# Fitting a helical minibinder to a cupin

A tryptophan, its broad indole ring projecting from a β-strand, is the most distinctive residue of this site on a cupin domain-containing protein from Bacteroidota. Facing it is an 89-residue helical minibinder. All structures and effects on binding described here are computed rather than measured, and may be mistaken.

Target sequence: MNRRHISKLIMLVAVATLSTQAMAQNTSIFPKGELATTKTHVGDVWLSEVSGPDSTFAFSIAQAVFAPGARLDWHSHPGGQILLFTDGEGYYQERGKPRQTLRKGQMVKCQPGVEHWHGATPTTGVTYLATSPAKGKTIWLQRVTDAEYTAKKINP

Starting binder: MSEEKRRRNAAIMEQFDREFVEHLQDRYRDFIRALRENAGAGEATKQAIRDKFKREVKDATDRNDDLMALLRGGAPDGAVDAYIIGHNI

Folding the sequences together gives this model.
């Protein structure tokens, strides 16, 4: 077995290993977590608690991973919420405003009482971190219709 | 089910029953405020306010019942946690 064959084999294995690792790498910064069985969304959503609230830190941090096409119902947060997009491509829409597309490195501050929804695009999943106050339960509203989900813009 | 898991589930049930009652009280206060602010409005507006309140009560009740069913059924802790997180995101 000559050096050329060994070098080609090593390079082949290295390329295959890198390709396998890249394909197997979960782009989720934190563990993907558990499949949510909640009824307030369409499609599959995985949730993990990154940090729970305590007496020092009166807020929680959760990671949400949305399959393509998955999205939450319309809702509001009495205490607000911050979304930090870490992977993929998602939709965010406030009632009466155009739907936005958000990607890795972008963020949204969901203001207290503002009705909105968020989720993945039809073709791409999305991952975000949600920072929420410990108090104040989410107020869930109607399901996002297919027409609302596919709409790109709402003109005033 | 282990004694530790039973104790944990009981504490979660108690906490969420309290939070459920508090949530309903908040919804009722908002409902009464909405009726007062719209005292001069027509019946269609007042009925929409009542319908919104009824929907909010039903949704909150259904969510609490689902969590209690998970806990009584001995669901894995991770599934319970994901359900709780999913209702607060």
């Amino acid at each position: 077995m000559n050096r050329r064959h060994i070098s080609k084999l090593i390079m082949l294995v290295a390329v295959a290993t890198l390709s396998t690792q890249a394909m197997a790498q979960n782009t989720s910064i934190f563990p993907k977590g558990e499949l949510a069985t909640t009824k307030t969304h369409v499609g599959d959503v995985w949730l993990s608690e990154v940090s729970g609230p305590d007496s020092t830190f009166a807020f929680s941090i959760a990671q949400a991973v949305f399959a393509p096409g998955a999205r939450l119902d319309w809702h509001s947060h009495p205490g607000g919420q911050i979304l930090l997009f870490t992977d993929g491509e998602g939709y965010y829409q406030e009632r009466g405003k155009p739907r936005q597309t958000l990607r890795k490195g972008q963020m949204v501050k969901c203001q207290p009482g503002v009705e909105h929804w968020h989720g993945a695009t039809p073709t791409t999943g999305v991952t975000y971190l949600a920072t929420s106050p410990a108090k104040g339960k989410t107020i869930w509203l109607q399901r996002v219709t297919d027409a609302e989900y596919t709409a790109k813009k709402i003109n005033p | 089910m282990s004694e530790e898991k039973r104790r944990r589930n009981a504490a979660i049930m108690e906490q969420f029953d309290r939070e459920f009652v508090e949530h309903l009280q908040d919804r009722y206060r908002d409902f009464i405020r909405a009726l007062r602010e719209n005292a001069g409005a027509g019946e269609a507006t007042k009925q929409a306010i009542r319908d919104k309140f009824k929907r909010e009560v039903k949704d909150a009740t259904d969510r609490n019942d689902d969590l209690m069913a998970l806990l009584r059924g001995g669901a894995p802790d991770g599934a319970v946690d994901a359900y709780i997180i999913g209702h607060n995101i």

That tryptophan is the target's Trp140. At the start, the binder's helix 1 meets target Lys137 and Ile139, while helix 2 meets target Lys39, Trp140 and Gln142. Helix 3 runs past target Glu34, Thr38 and Leu47 and hydrogen-bonds through its backbone to target Thr138 and Trp140. Each variant is made from the best binder so far, the incumbent, and compared with it.

## The end of helix 3 and its neighbours

What happens with tyrosine in place of Asn88, near the binder's C-terminus? The variant ranks better and becomes the incumbent. The asparagine's backbone bonds to target Thr138. The tyrosine instead lies against target Pro53, Ser60, Ser132 and Ala134, bonding to the backbone of Ala134 and, through its own backbone, to target Gln81 and Ser132.

The pose also shifts: binder Lys5 and Arg8 gain salt bridges to target Glu49, while binder Glu19 loses its bridge to target Lys137. The gain may reflect the ring's larger surface, the new pose or both.

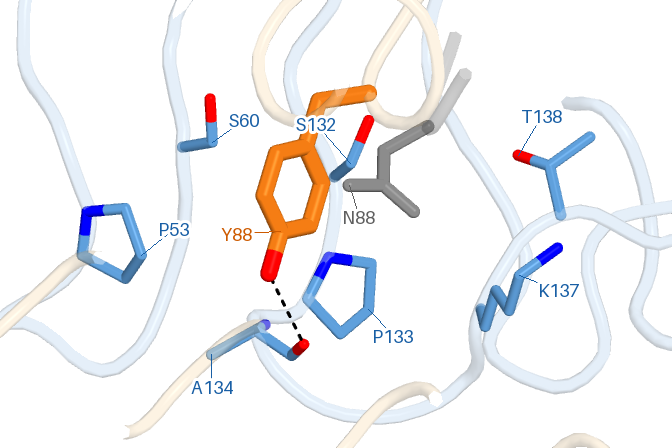
Tyrosine in place of Asn88 near target Pro53, Ser60, Ser132 and Ala134, with the old side chain gray, the new one orange and target residues blue. Dashes in these pictures mark polar contacts in a single prediction; only those that persist from model to model count as bonds in the text.

How about asparagine in place of Asp59, on helix 2, together with methionine in place of His87? The pair is predicted to be beneficial, and both swaps carry forward. Asp59 hydrogen-bonds to target Gln142, whereas Asn59 bonds to the backbone of target Trp140 and Leu141 and rests against the tryptophan. Met87 gives up the histidine's contacts with target Lys137 and Thr138 and makes a backbone bond to Trp140.

The pose moves again, restoring helix 1's contacts with target Lys137 and Ile139 and dropping the bridges to target Glu49. Neither swap can be credited alone.

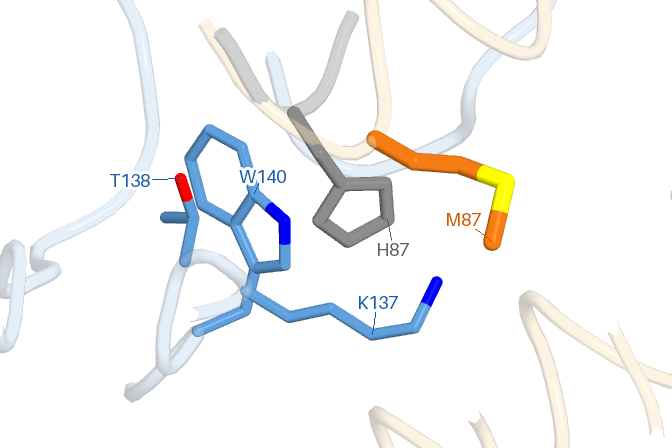
Methionine in place of His87, with target Lys137, Thr138 and Trp140.

What does lysine in place of Gly86 do? It ranks far worse. The glycine only grazes target Thr38, Thr40, Leu47 and Trp140, and with lysine the binder cannot be placed reliably. There are no new contacts to trust, but a long, charged side chain probably lacks room where the helix passes so close.

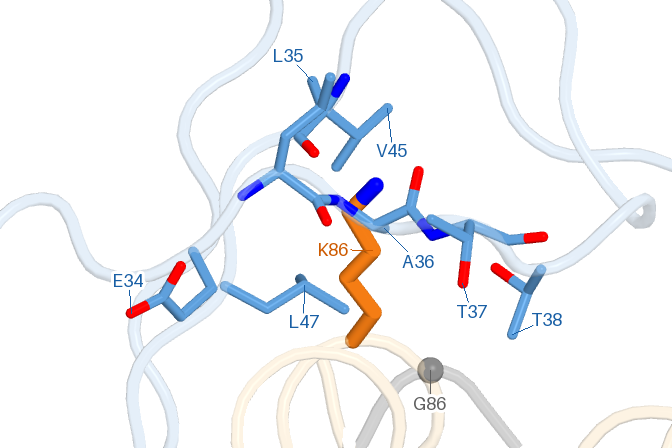
Lysine in place of Gly86, laid onto the earlier design's pose near target Ala36, Thr38 and Leu47.

## Helix 2 and the tip of the chain

Does it matter if glutamate stands in place of Asp66? Yes, this variant is predicted to bind worse. The aspartate forms a salt bridge with target Lys39, which the glutamate hardly contacts. Since the charge is unchanged, the extra methylene presumably carries the carboxylate out of position.

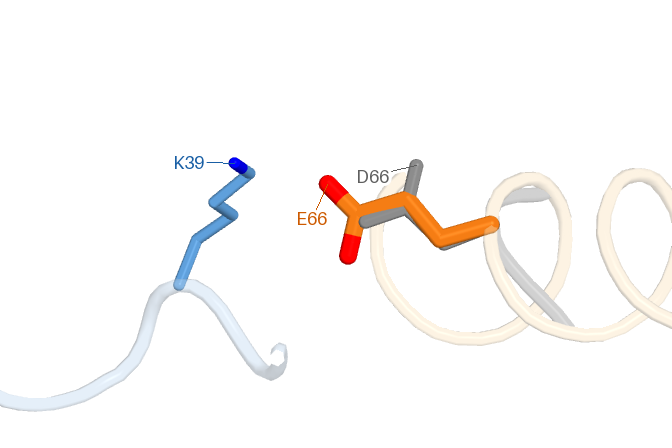
Glutamate in place of Asp66, beside target Lys39.

And valine in place of Glu56? This swap ranks better and is kept. Both side chains sit against target Ile139, and a small hydrocarbon plausibly suits that nonpolar neighbour better than an acid does. Along the helix, binder Arg63 leaves target Thr40 and comes close to the like charge of target Lys39.

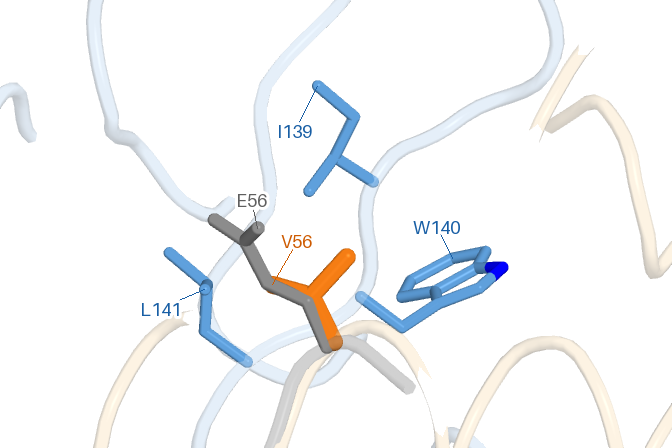
Valine in place of Glu56, with target Ile139, Trp140 and Leu141.

What follows from glutamine in place of Arg55 plus asparagine in place of Ile89, the binder's last residue? The combination is predicted to be strongly deleterious. In the incumbent, Arg55 lies along target Leu141 and Gln142, and Ile89 touches target Leu47. The variant has no dependable modelled arrangement, so lost nonpolar contact at either position is only a possible explanation.

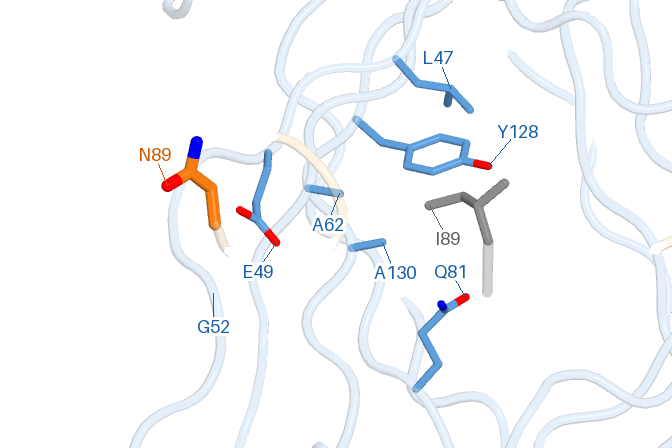
Asparagine in place of Ile89, laid onto the earlier design's pose near target Leu47, Tyr128 and Ala130.

How does leucine in place of Arg63 fare? It is predicted to bind better, giving a new incumbent. The arginine holds a positive charge near target Lys39, whereas the leucine nestles against target Thr38, Thr40 and Trp140. Relief of repulsion and nonpolar contact with the indole probably both help. Binder Glu19 also gains packing against target Lys137.

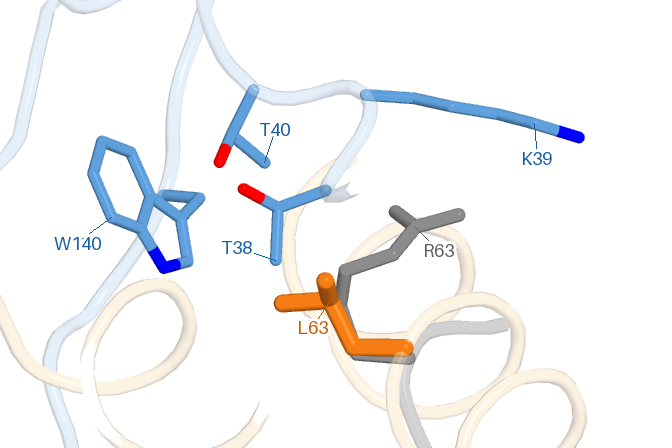
Leucine in place of Arg63, among target Thr38, Lys39, Thr40 and Trp140.

## Along helix 3

What if the binder carries alanine in place of Gly86 and asparagine in place of Tyr88? Together they are predicted to be neutral, and the incumbent stays. The alanine's methyl group meets target Thr38. In the current pose, Tyr88 offers just a backbone bond to target Thr138. Asn88 keeps that, adds a bond to the threonine's backbone and touches target Lys137.

The tyrosine's earlier advantage may therefore have belonged to the earlier pose, although the two swaps could also be offsetting each other.

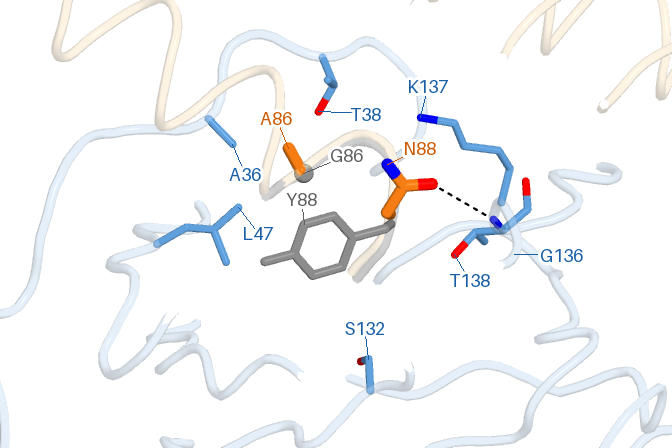
Asparagine in place of Tyr88 and alanine in place of Gly86, with target Thr38, Leu47, Lys137 and Thr138.

Where does lysine in place of Ala82 land? It ranks worse. Like the alanine, it touches target Glu34, and it even adds a salt bridge there. However, binder Asp66 loses its bridge to target Lys39, and binder Ile85 loses contact with target Ser48. The new ion pair seems not to repay the disturbance elsewhere.

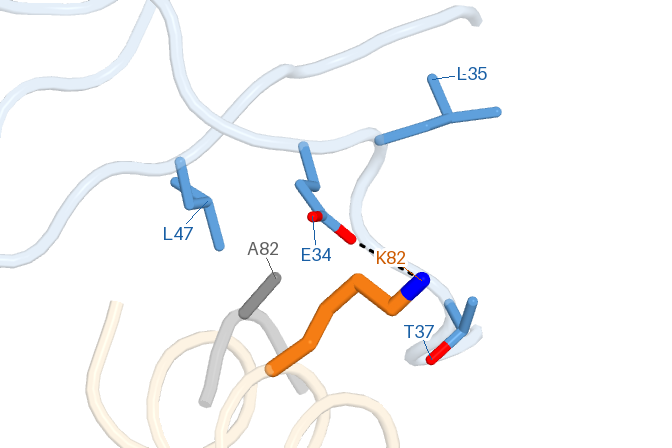
Lysine in place of Ala82, near target Glu34, Leu35 and Thr37.

## Helix 1 and positions across the bundle

What comes of methionine in place of Glu19 with phenylalanine in place of Leu63? The variant is predicted to bind worse. Met19 still touches target Lys137 but cannot form the glutamate's salt bridge. Phe63 meets target Thr38, Thr40 and Trp140, just as leucine does. The missing bridge is the visible cost, though the bulkier ring may share the blame.

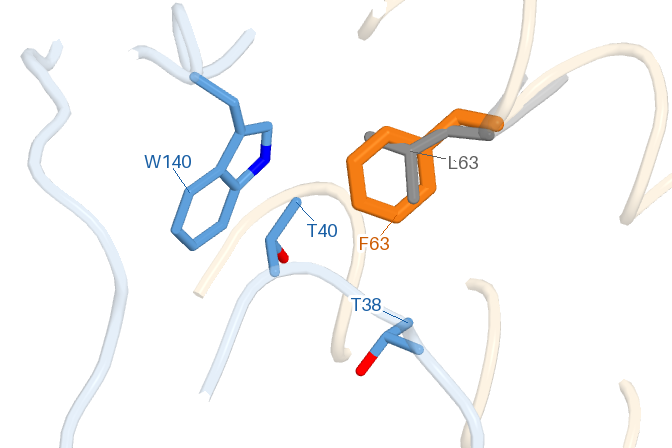
Phenylalanine in place of Leu63, with target Thr38, Thr40 and Trp140.

How does the binder take phenylalanine in place of Arg27 and glutamine in place of Tyr83? It ranks far worse. Position 27 stays against target Ile139. Tyr83 covers target Thr37 and Thr38, while the glutamine touches Thr38 and hydrogen-bonds to Thr37. Losing the tyrosine's flat surface may matter, but these modest contact changes do not explain so large a drop.

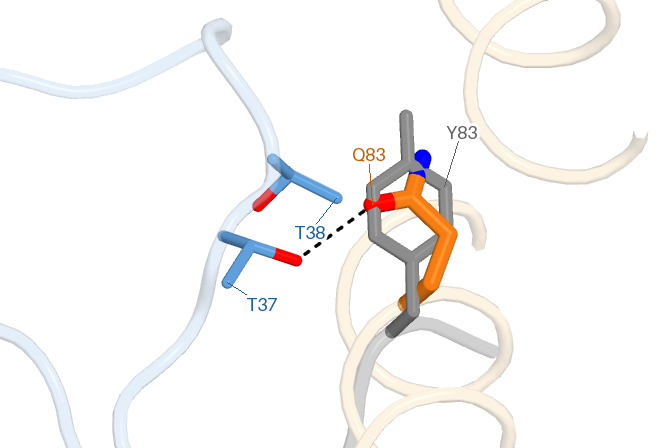
Glutamine in place of Tyr83, beside target Thr37 and Thr38.

What about glutamate in place of His23, combined with arginine in place of Ile89? This variant is predicted to bind far worse. Glu23 keeps the histidine's contact with target Lys137 and adds a salt bridge. Ile89, however, fits against target Leu47, Tyr128 and Ala130, and the arginine leaves that patch to brush loosely past others, including target His75, His77 and Gln81. A lost hydrophobic anchor is the likelier cause, in keeping with the Asn89 variant, though neither isolates this position.

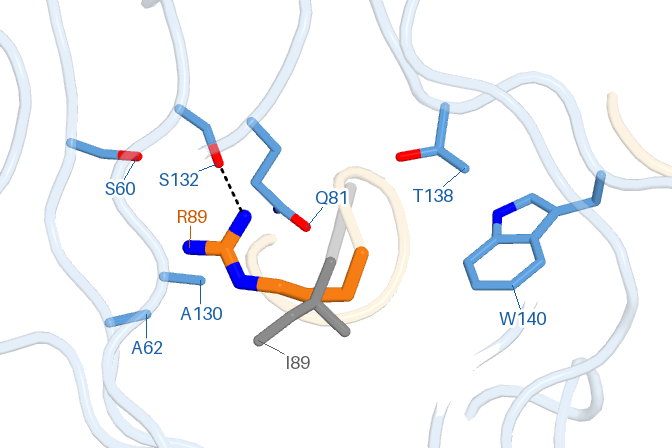
Arginine in place of Ile89, with target Ser60, Gln81, Ala130 and Trp140.

## The tryptophan's strand and the nearby loops

What is the effect of isoleucine in place of Asn59? It ranks about the same, so asparagine remains. The isoleucine trades hydrogen bonds to the backbone of target Trp140 and Leu141 for nonpolar contact with those residues, and binder Glu19 loses its packing against target Lys137. Apparently either kind of chemistry can serve at position 59.

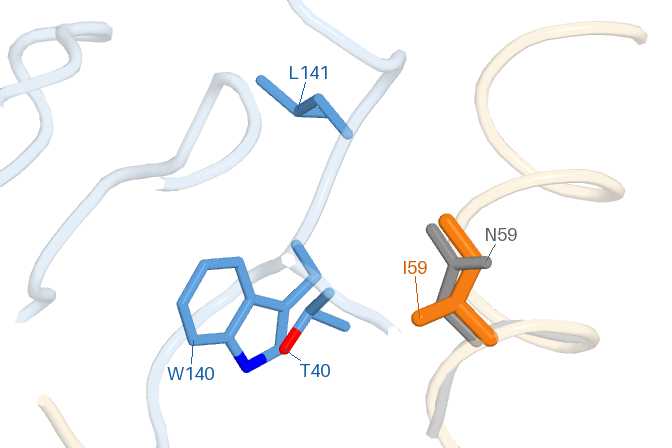
Isoleucine in place of Asn59, near target Thr40, Trp140 and Leu141.

And glutamine in place of Val56, alongside alanine in place of Gly86? The pair is predicted to be deleterious. Gln56 still contacts target Ile139, and Ala86 again presses on target Thr38, which glycine only skims. Because the alanine also appears in a neutral variant, suspicion falls on the glutamine, which is long and polar like the glutamate that valine outranks.

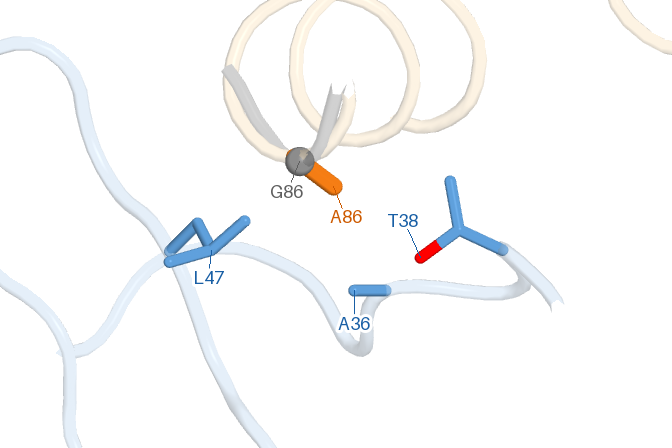
Alanine in place of Gly86, with target Ala36, Thr38 and Leu47.

How do glutamine in place of His23 and arginine in place of Ala82 compare with the incumbent? They rank worse. Position 23 keeps its contact with target Lys137, and position 82 with target Glu34, but binder Ile85 again parts from target Ser48. The resemblance to the Lys82 variant suggests that a long, basic side chain here unsettles helix 3, though Gln23 may contribute.

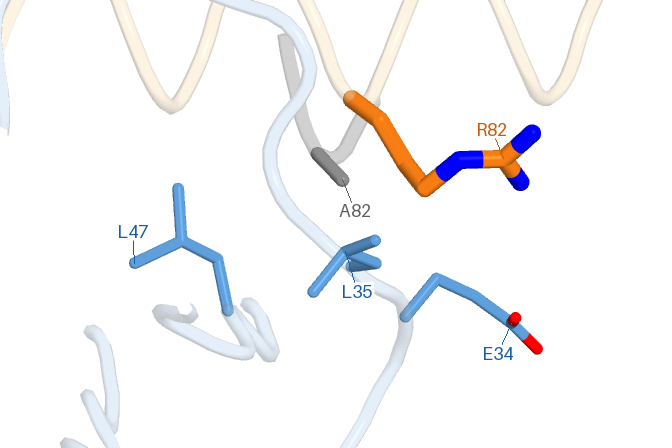
Arginine in place of Ala82, near target Glu34, Leu35 and Leu47.

## The whole interface

The best design carries Val56, Asn59, Leu63, Met87 and Tyr88. It ranks far better than the start, and its interface is predicted with confidence.

Final binder: MSEEKRRRNAAIMEQFDREFVEHLQDRYRDFIRALRENAGAGEATKQAIRDKFKRVVKNATDLNDDLMALLRGGAPDGAVDAYIIGMYI

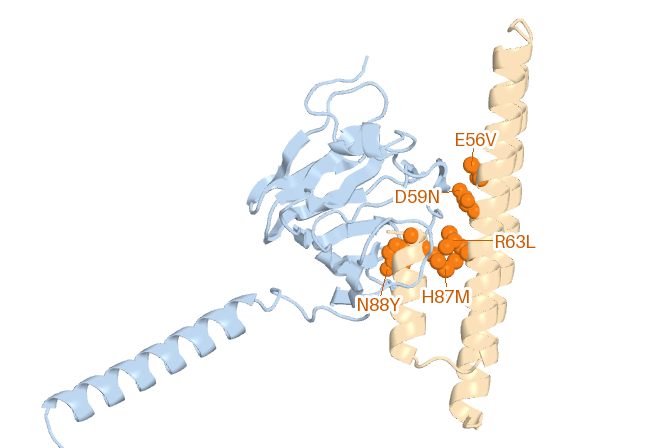
The final complex, with the target pale blue, the binder pale orange and the side chains that differ from the start as orange spheres.

What, then, does this target want? On the binder's helix 2, the predictions favor aliphatic side chains: valine at 56 against target Ile139, and leucine at 63 against target Trp140. They accept asparagine or isoleucine at 59 and prefer the shorter acid, aspartate, at 66 opposite target Lys39.

On helix 3, they favor small residues at 82 and 86, while 87 and 88 hold the target through backbone hydrogen bonds. Less certainly, since the evidence comes from paired swaps, they favor a hydrophobic Ile89 beside target Leu47, an aromatic Tyr83 over target Thr37 and Thr38, and an acidic Glu19 facing target Lys137.

The predictions disfavor long, basic side chains at binder positions 63, 82 and 86, and probably polar ones at 56 and 89. They also give no support to adding a salt bridge at the expense of contacts already in place.